User: How does a nanobody grip a helical surface where aromatic and aliphatic side chains lie among charged and polar ones? The target is a RelE/ParE family toxin from a Bacteroidota type II toxin-antitoxin system.

Target: MEKVVKKVIYSSKFFNDLQTIYLYGYEALGSTIADIFQEKILHLTYGLSYQSYLYPECRHLATKTQIYRNIILDDYLIIYRIKSTKIKVLRVLHGSRKIKTIKAVKKIKTK

Starting nanobody: EVQLVESGGGLVQAGGSLRLSCVASGITISGIMMAWYRQPPGNERDWVATISASLEVEADSVKGRFTVSRDNAKNTLYLQMNSLEPEDTATYYCWDFRHRIWGQGTLVTVSS

Backbone model:
Amino acid sequence: MEKVVKKVIYSSKFFNDLQTIYLYGYEALGSTIADIFQEKILHLTYGLSYQSYLYPECRHLATKTQIYRNIILDDYLIIYRIKSTKIKVLRVLHGSRKIKTIKAVKKIKTK
Amino acid sequence: EVQLVESGGGLVQAGGSLRLSCVASGITISGIMMAWYRQPPGNERDWVATISASLEVEADSVKGRFTVSRDNAKNTLYLQMNSLEPEDTATYYCWDFRHRIWGQGTLVTVSS
């Protein structure tokens, strides 16, 4: 059980994913909606500092202690990892992405 | 025409400070998501910091040392870099998520 608010840190791959998501949202729905969606993603991840156990385990990254979890937002998975003092936001991927891509998230550095 | 122009780079001793600027033209930067990235010599471009409408976040490797901010009146994004280390040596770029545009970069060299 976590007794303190955890520090949220981000992988570079997450921000690369945001760039990709912005492009798709812009093409589909225009810049205003894409801006709002992008901000909502970042805001949800920042809130993980006190809500990290609220979201379900990432099904393709099962572990004994369920440390890989995801926020499901529309068609996207925001994948993060829980450690004793830190939450690392790893990726934000479209749910239709290949299982191989999702499983590769374990290879993102732990620091 | 949207342009981002970085400046403020240079040679600095380890432990020193620099402030990078990214002046935007053709857009108003207030409230949009923008970022700083850096490319160390011979390496991939790597995320440094992001500022959004409501939040500022920094890479773990620079947290506590670097601060991203903006001045809406000057339409300028800043990166304040303190306690610089040799591994901070890189070309620094600003990035506009909305318009998907990079600046030309400004070189920061940190000597030991």

Expert: It must cover the greasy patches while giving polar groups partners. All structures and binding effects here are predicted from modelled interfaces, not measured. Numbering is sequential along each chain, not by an antibody scheme. Edits are always to the nanobody, and each trial builds on the current lead, initially the starting design.

User: Is binding impaired by Ser54Asp/Leu55Ala?

Expert: Yes, severely, by prediction, and no reliable pose emerges. In CDR2, Ser54 hydrogen-bonds to target Glu39 and His43, while Leu55 rests against target Leu42, His43 and Tyr46. Aspartate may repel Glu39, and alanine offers less hydrophobic cover.

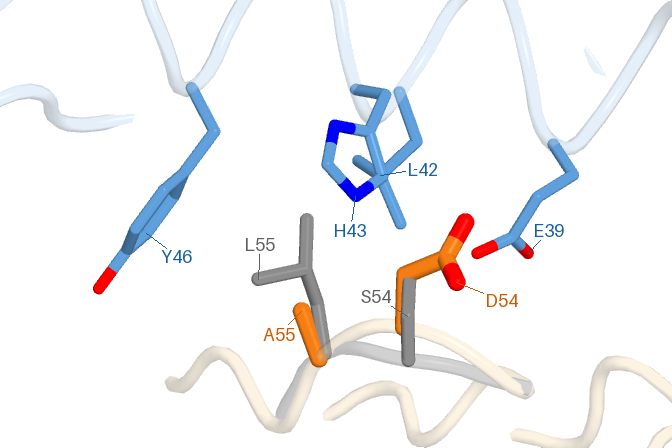
Ser54Asp/Leu55Ala overlaid on the lead's pose near target Glu39, Leu42, His43 and Tyr46, with old side chains gray, new ones orange and target residues blue. Here and below, any dashes link polar atoms that lie close in one sampled model; some don't hold up in repeat predictions, and the text doesn't count them.

User: Is Ser52Arg/Leu55Tyr/Val57Leu likely to gain or lose affinity?

Expert: Likely to lose a great deal, with no dependable model of the complex. Ser52 hydrogen-bonds to target Glu39, and Val57 touches target Tyr10, Phe15 and Tyr46. All three CDR2 side chains grow, so crowding may outweigh arginine's favorable charge.

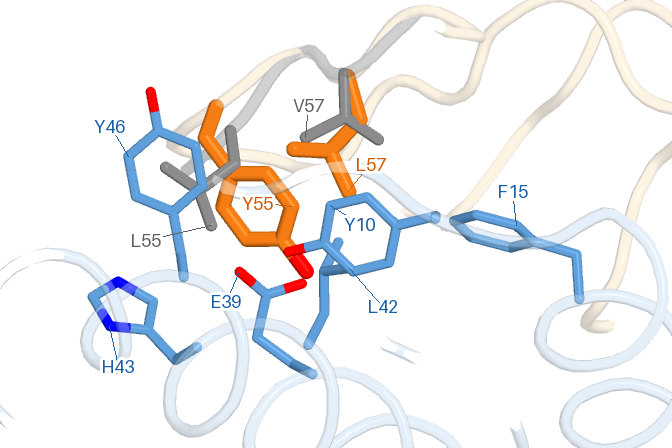
Leu55Tyr/Val57Leu overlaid on the lead's pose near target Tyr10, Phe15, Leu42 and Tyr46.

User: Is Thr50Ser/Ala53Gly/Leu55Ala expected to enhance or reduce affinity?

Expert: Expected to reduce it sharply, leaving the pose uncertain. Thr50 lies against target Phe15, and Ala53's backbone bonds to target Glu39. Trimming these and Leu55 may sacrifice packing, while glycine may loosen CDR2.

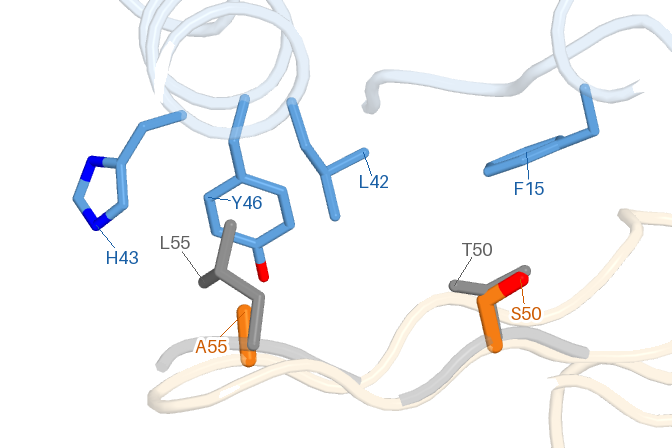
Thr50Ser/Leu55Ala overlaid on the lead's pose near target Phe15, Leu42 and Tyr46.

User: How would you describe the impact of Thr50Ile/Ser52Arg/Ser54Arg?

Expert: Strongly negative, most likely, with no convincing pose. Arginines could in principle pair with target Glu39, but may be too long to replace the serines' close hydrogen bonds. Isoleucine's effect near target Phe15 cannot be separated out.

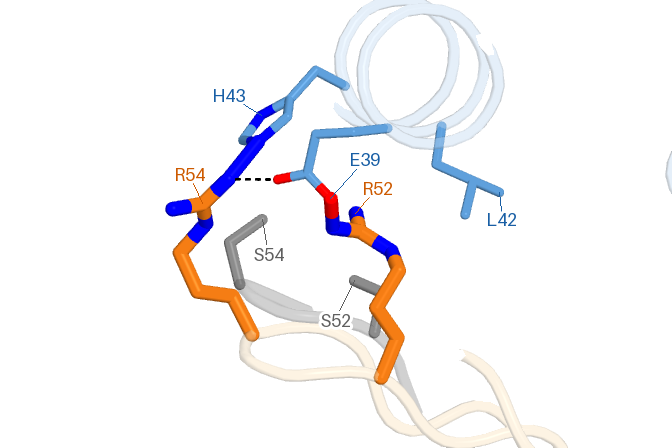
Ser52Arg/Ser54Arg near target Glu39, Leu42 and His43.

User: Would Ala53Glu/Val57Phe be a gain or a loss?

Expert: A predicted loss. Glu53 keeps the backbone bond to target Glu39 but brings a like charge beside it, a plausible penalty. Phe57 retains target Tyr10 and Phe15 and trades Tyr46 for Leu42.

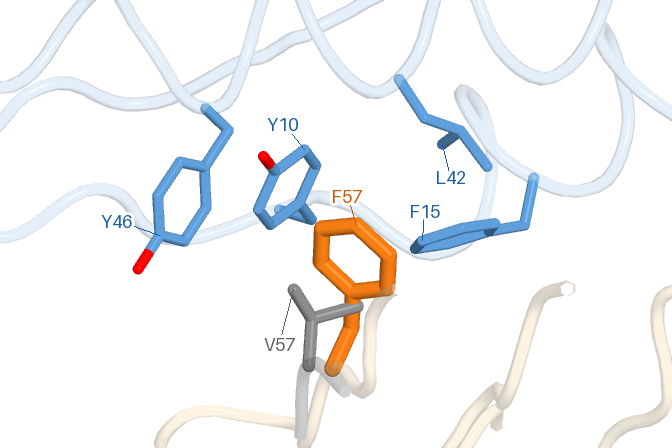
Val57Phe among target Tyr10, Phe15, Leu42 and Tyr46.

User: Does Phe97Trp/Arg98Trp/Arg100Tyr impair binding?

Expert: Yes, heavily, in the prediction, and docking is unresolved. In CDR3, Phe97 contacts target Gln19 and Gln38, Arg100 touches target Leu23, and Arg98 lies against target Tyr22 while salt-bridging Asp35. Tryptophan cannot make that bridge, which may contribute.

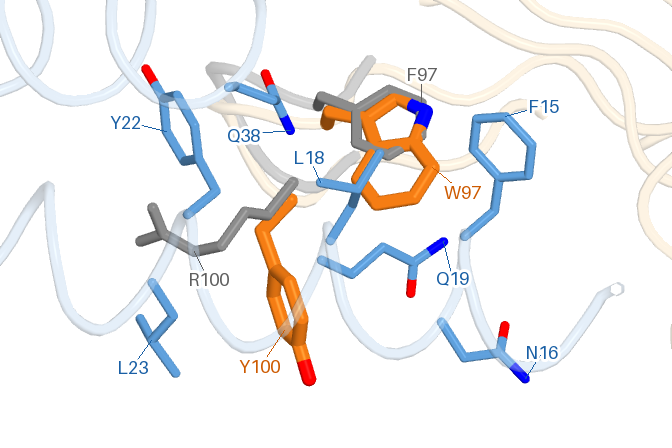
Phe97Trp/Arg100Tyr overlaid on the lead's pose near target Gln19, Tyr22, Leu23 and Gln38.

User: Assess whether Leu55Ser/Val57Tyr gains or loses affinity.

Expert: It likely loses a lot, and has no trustworthy pose. Serine probably leaves target Leu42 and Tyr46 poorly covered, while tyrosine may not fit valine's place beside target Tyr10 and Phe15.

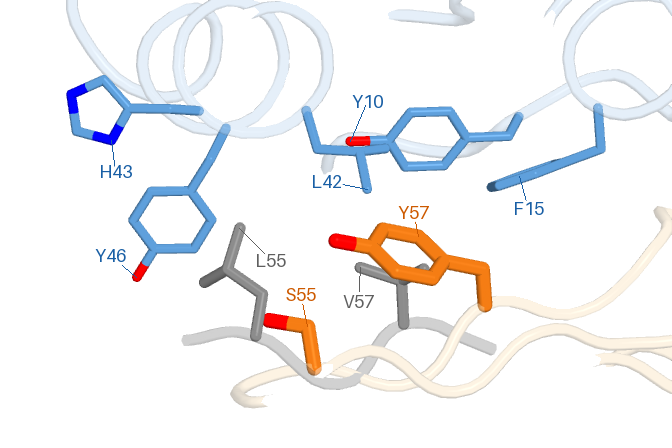
Leu55Ser/Val57Tyr near target Tyr10, Phe15, Leu42 and Tyr46.

User: Should Leu55Gln/Val57Met be enhancing or reducing?

Expert: Expected to be reducing. Gln55 still touches target Leu42 and Tyr46 and bonds to Leu42's backbone, but leaves His43. Met57 trades target Tyr46 for Leu42. Hydrogen bonds from framework Tyr37 to target Gln19 and from Ser54's backbone to target Glu39 disappear, suggesting a shifted fit.

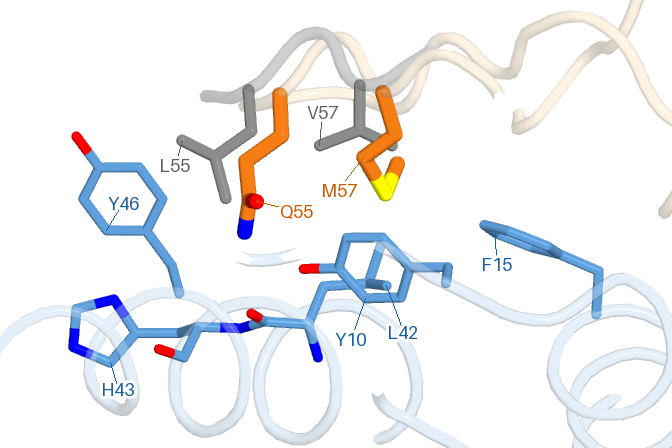
Leu55Gln/Val57Met near target Tyr10, Leu42, His43 and Tyr46.

User: What is the impact of Met33Gln/Ser52Ile/Ser54Asn?

Expert: Very negative, most likely, with no settled pose. Met33, in CDR1, contacts target Gln38 and Leu42. Alongside its replacement, isoleucine removes Ser52's hydroxyl and asparagine alters Ser54's reach, possibly disrupting the bonds to target Glu39.

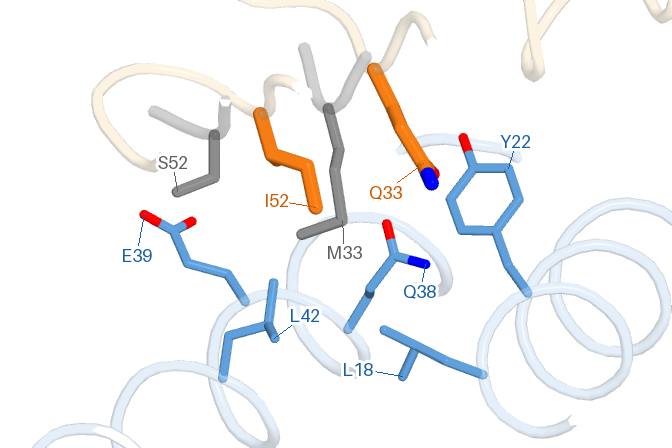
Met33Gln/Ser52Ile near target Gln38, Glu39 and Leu42.

User: Is Met33His/Arg98Tyr a gain or a loss?

Expert: A large predicted loss, without a credible pose. Tyrosine forfeits the salt bridge to target Asp35, and histidine puts a rigid ring where flexible methionine meets target Gln38 and Leu42. Either could be responsible.

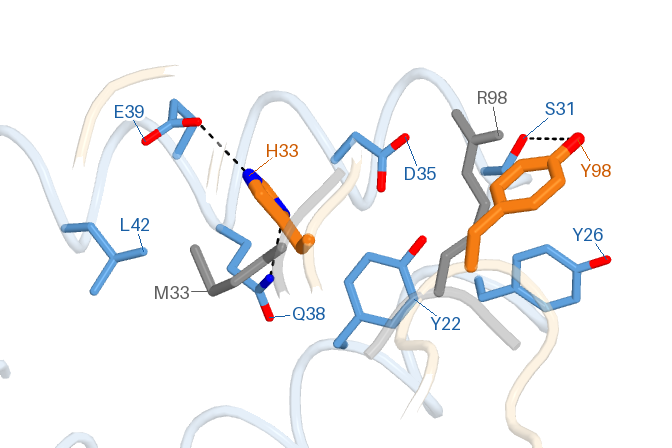
Met33His/Arg98Tyr near target Tyr22, Asp35, Gln38 and Leu42.

User: Is binding impaired by Ser52His/Leu55Ser/Arg100Ser?

Expert: Yes, greatly, as modelled, and the binder's placement is unclear. Histidine may crowd target Glu39, while the new serines offer little to the hydrophobic target residues Leu42, Tyr46 and Leu23.

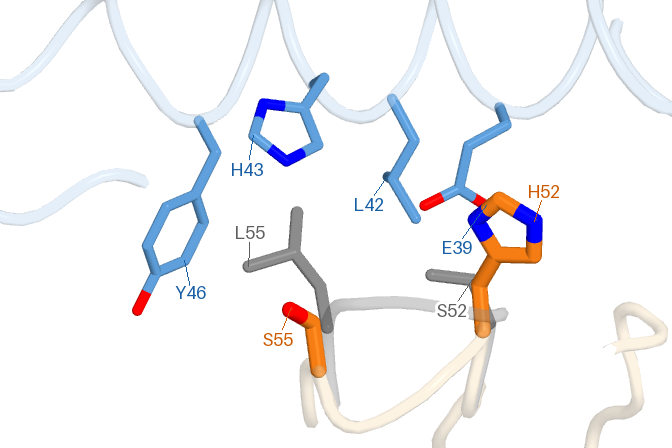
Ser52His/Leu55Ser overlaid on the lead's pose near target Glu39, Leu42 and Tyr46.

User: Is Ser54Thr/Phe97Trp likely to gain or lose affinity?

Expert: Likely to lose it. Trp97 adds contacts with target Leu18 and Tyr22, but Thr54 only grazes target Glu39 and His43. Framework links from Tyr37 to target Gln19 and Asp60 to target Lys86 also vanish. The larger ring may gain local contact by displacing the rest.

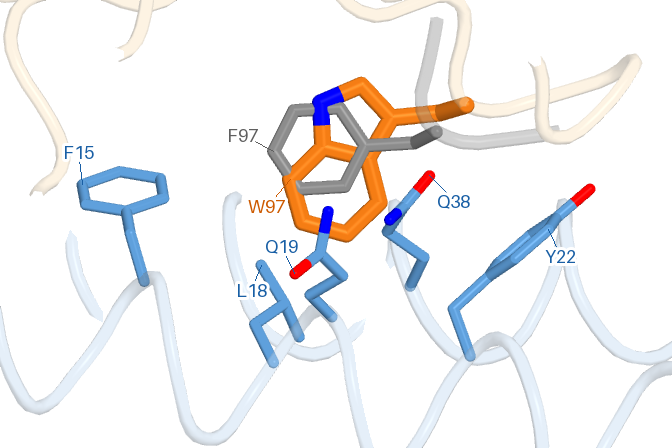
Phe97Trp near target Leu18, Gln19, Tyr22 and Gln38.

User: Is Ser52Glu/Leu55Phe/Phe97Gly expected to enhance or reduce affinity?

Expert: Expected to reduce it steeply, with no pose to rely on. Glutamate probably repels target Glu39, phenylalanine may crowd leucine's niche, and glycine removes the ring that meets target Gln19 and Gln38.

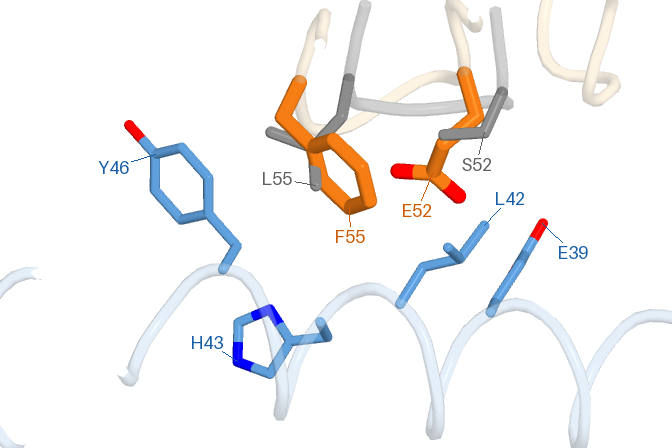
Ser52Glu/Leu55Phe near target Glu39, Leu42, His43 and Tyr46.

User: How would you describe the impact of Leu55Thr/Val57Tyr/Arg100Asp?

Expert: Deeply negative, most likely, leaving docking in doubt. Threonine shortens the reach toward target Leu42 and Tyr46, tyrosine adds bulk near target Tyr10, and aspartate seems a poor partner for target Leu23.

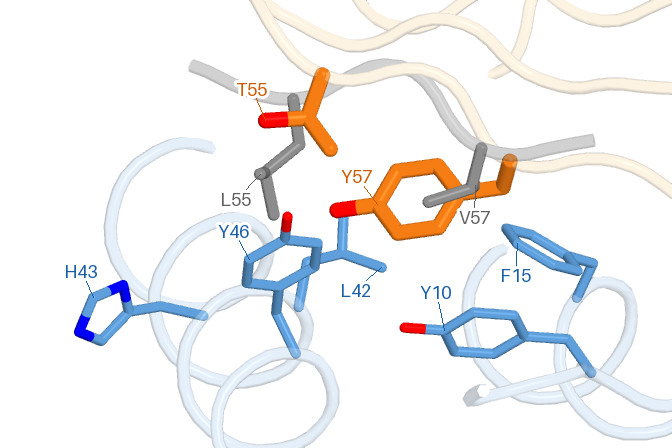
Leu55Thr/Val57Tyr near target Tyr10, Phe15, Leu42 and Tyr46.

User: Would Ala53Pro/Ser54Thr/Val57Ile be a gain or a loss?

Expert: A predicted gain, and it becomes the current lead. Pro53 gives up the backbone bond to target Glu39 but may stiffen CDR2. Thr54 here bonds to target Glu39 and His43, so its behavior apparently depends on context. Ile57 keeps target Tyr10 and trades Phe15 and Tyr46 for Leu42, while Arg100 gains a bond to target Gln19's backbone. No edit can be credited alone.

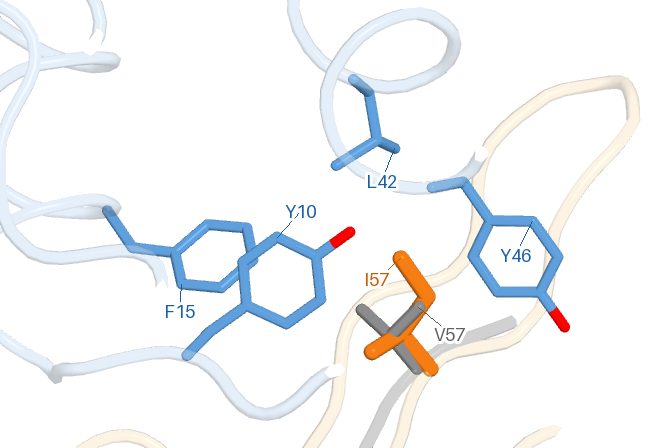
Val57Ile among target Tyr10, Phe15, Leu42 and Tyr46.

User: Does Gly31Asn/Ile57Val/Arg100Asn impair binding?

Expert: Yes, markedly, by prediction, with no assured pose. Valine shortens the side chain meeting target Tyr10 and Leu42, and asparagine at 100 may fall short of target Gln19 and Leu23. Gly31 has no stable target contact, though replacing it could reshape CDR1.

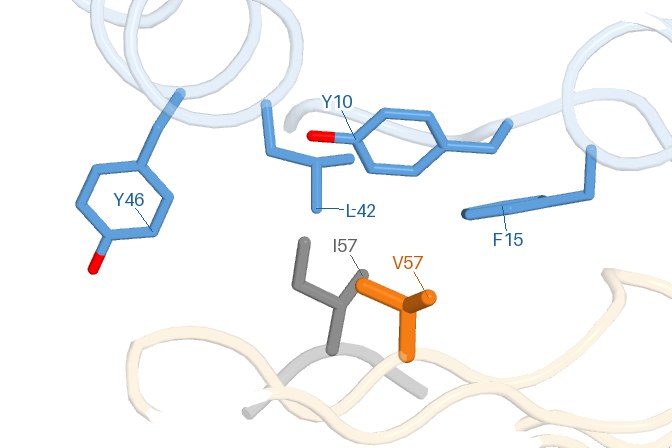
Ile57Val among target Tyr10, Phe15, Leu42 and Tyr46.

User: Assess whether Met33Ser/Arg100Gln gains or loses affinity.

Expert: It likely gains, and becomes the current lead. Gln100 preserves arginine's contacts with target Gln19's backbone and Leu23. Ser33 gives up methionine's packing and merely brushes target Gln38 and Glu39. Framework Tyr37 gains a bond to target Phe15's backbone, while Ile57 leaves target Leu42. Serine may allow closer seating, but the contacts do not clearly explain the gain.

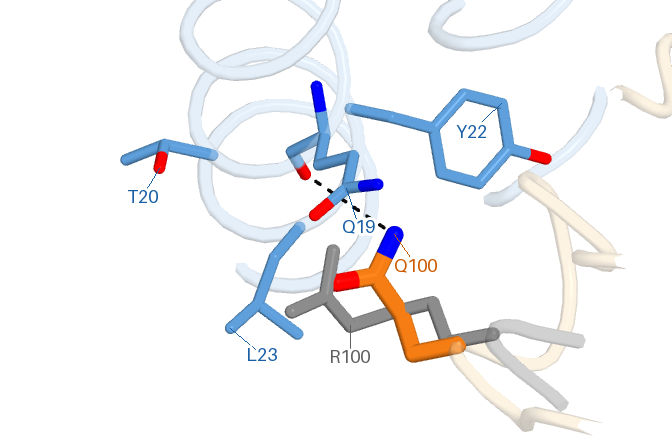
Arg100Gln near target Gln19, Tyr22 and Leu23.

User: Which design is best overall, and what does this target want?

Expert: The best carries Met33Ser/Ala53Pro/Ser54Thr/Val57Ile/Arg100Gln. It is predicted to bind far better than the start, with moderate confidence in its interface.

Final design: EVQLVESGGGLVQAGGSLRLSCVASGITISGISMAWYRQPPGNERDWVATISPTLEIEADSVKGRFTVSRDNAKNTLYLQMNSLEPEDTATYYCWDFRHQIWGQGTLVTVSS

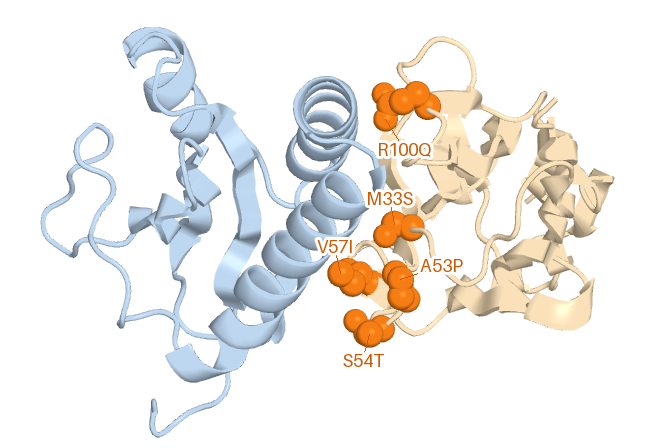
The final complex, with the target pale blue, the binder pale orange and side chains differing from the start as orange spheres.

The predictions favor small hydroxyl side chains at binder positions 52 and 54 for target Glu39, with 54 also reaching His43, and proline between them. They favor leucine at 55 against target Leu42, His43 and Tyr46, isoleucine at 57 against target Tyr10, threonine at 50 against target Phe15, and serine at 33. In CDR3, they favor Phe97 against target Leu18, Gln19 and Gln38, Arg98 paired with target Asp35, and a side chain at 100 long enough to reach target Gln19 and Leu23.

The unedited framework also carries the modelled interface: Trp47 covers target Tyr10 and Phe15, Tyr37 bonds to target Gln19, Asp46 to target Ser12, and Asp60 pairs with target Lys7 and Lys86.

Since every trial combines edits, single-position lessons remain inferences. The predictions disfavor acids near target Glu39, bulk at binder position 52, replacing Leu55, aromatic rings at 57, and giving up Arg98's charge.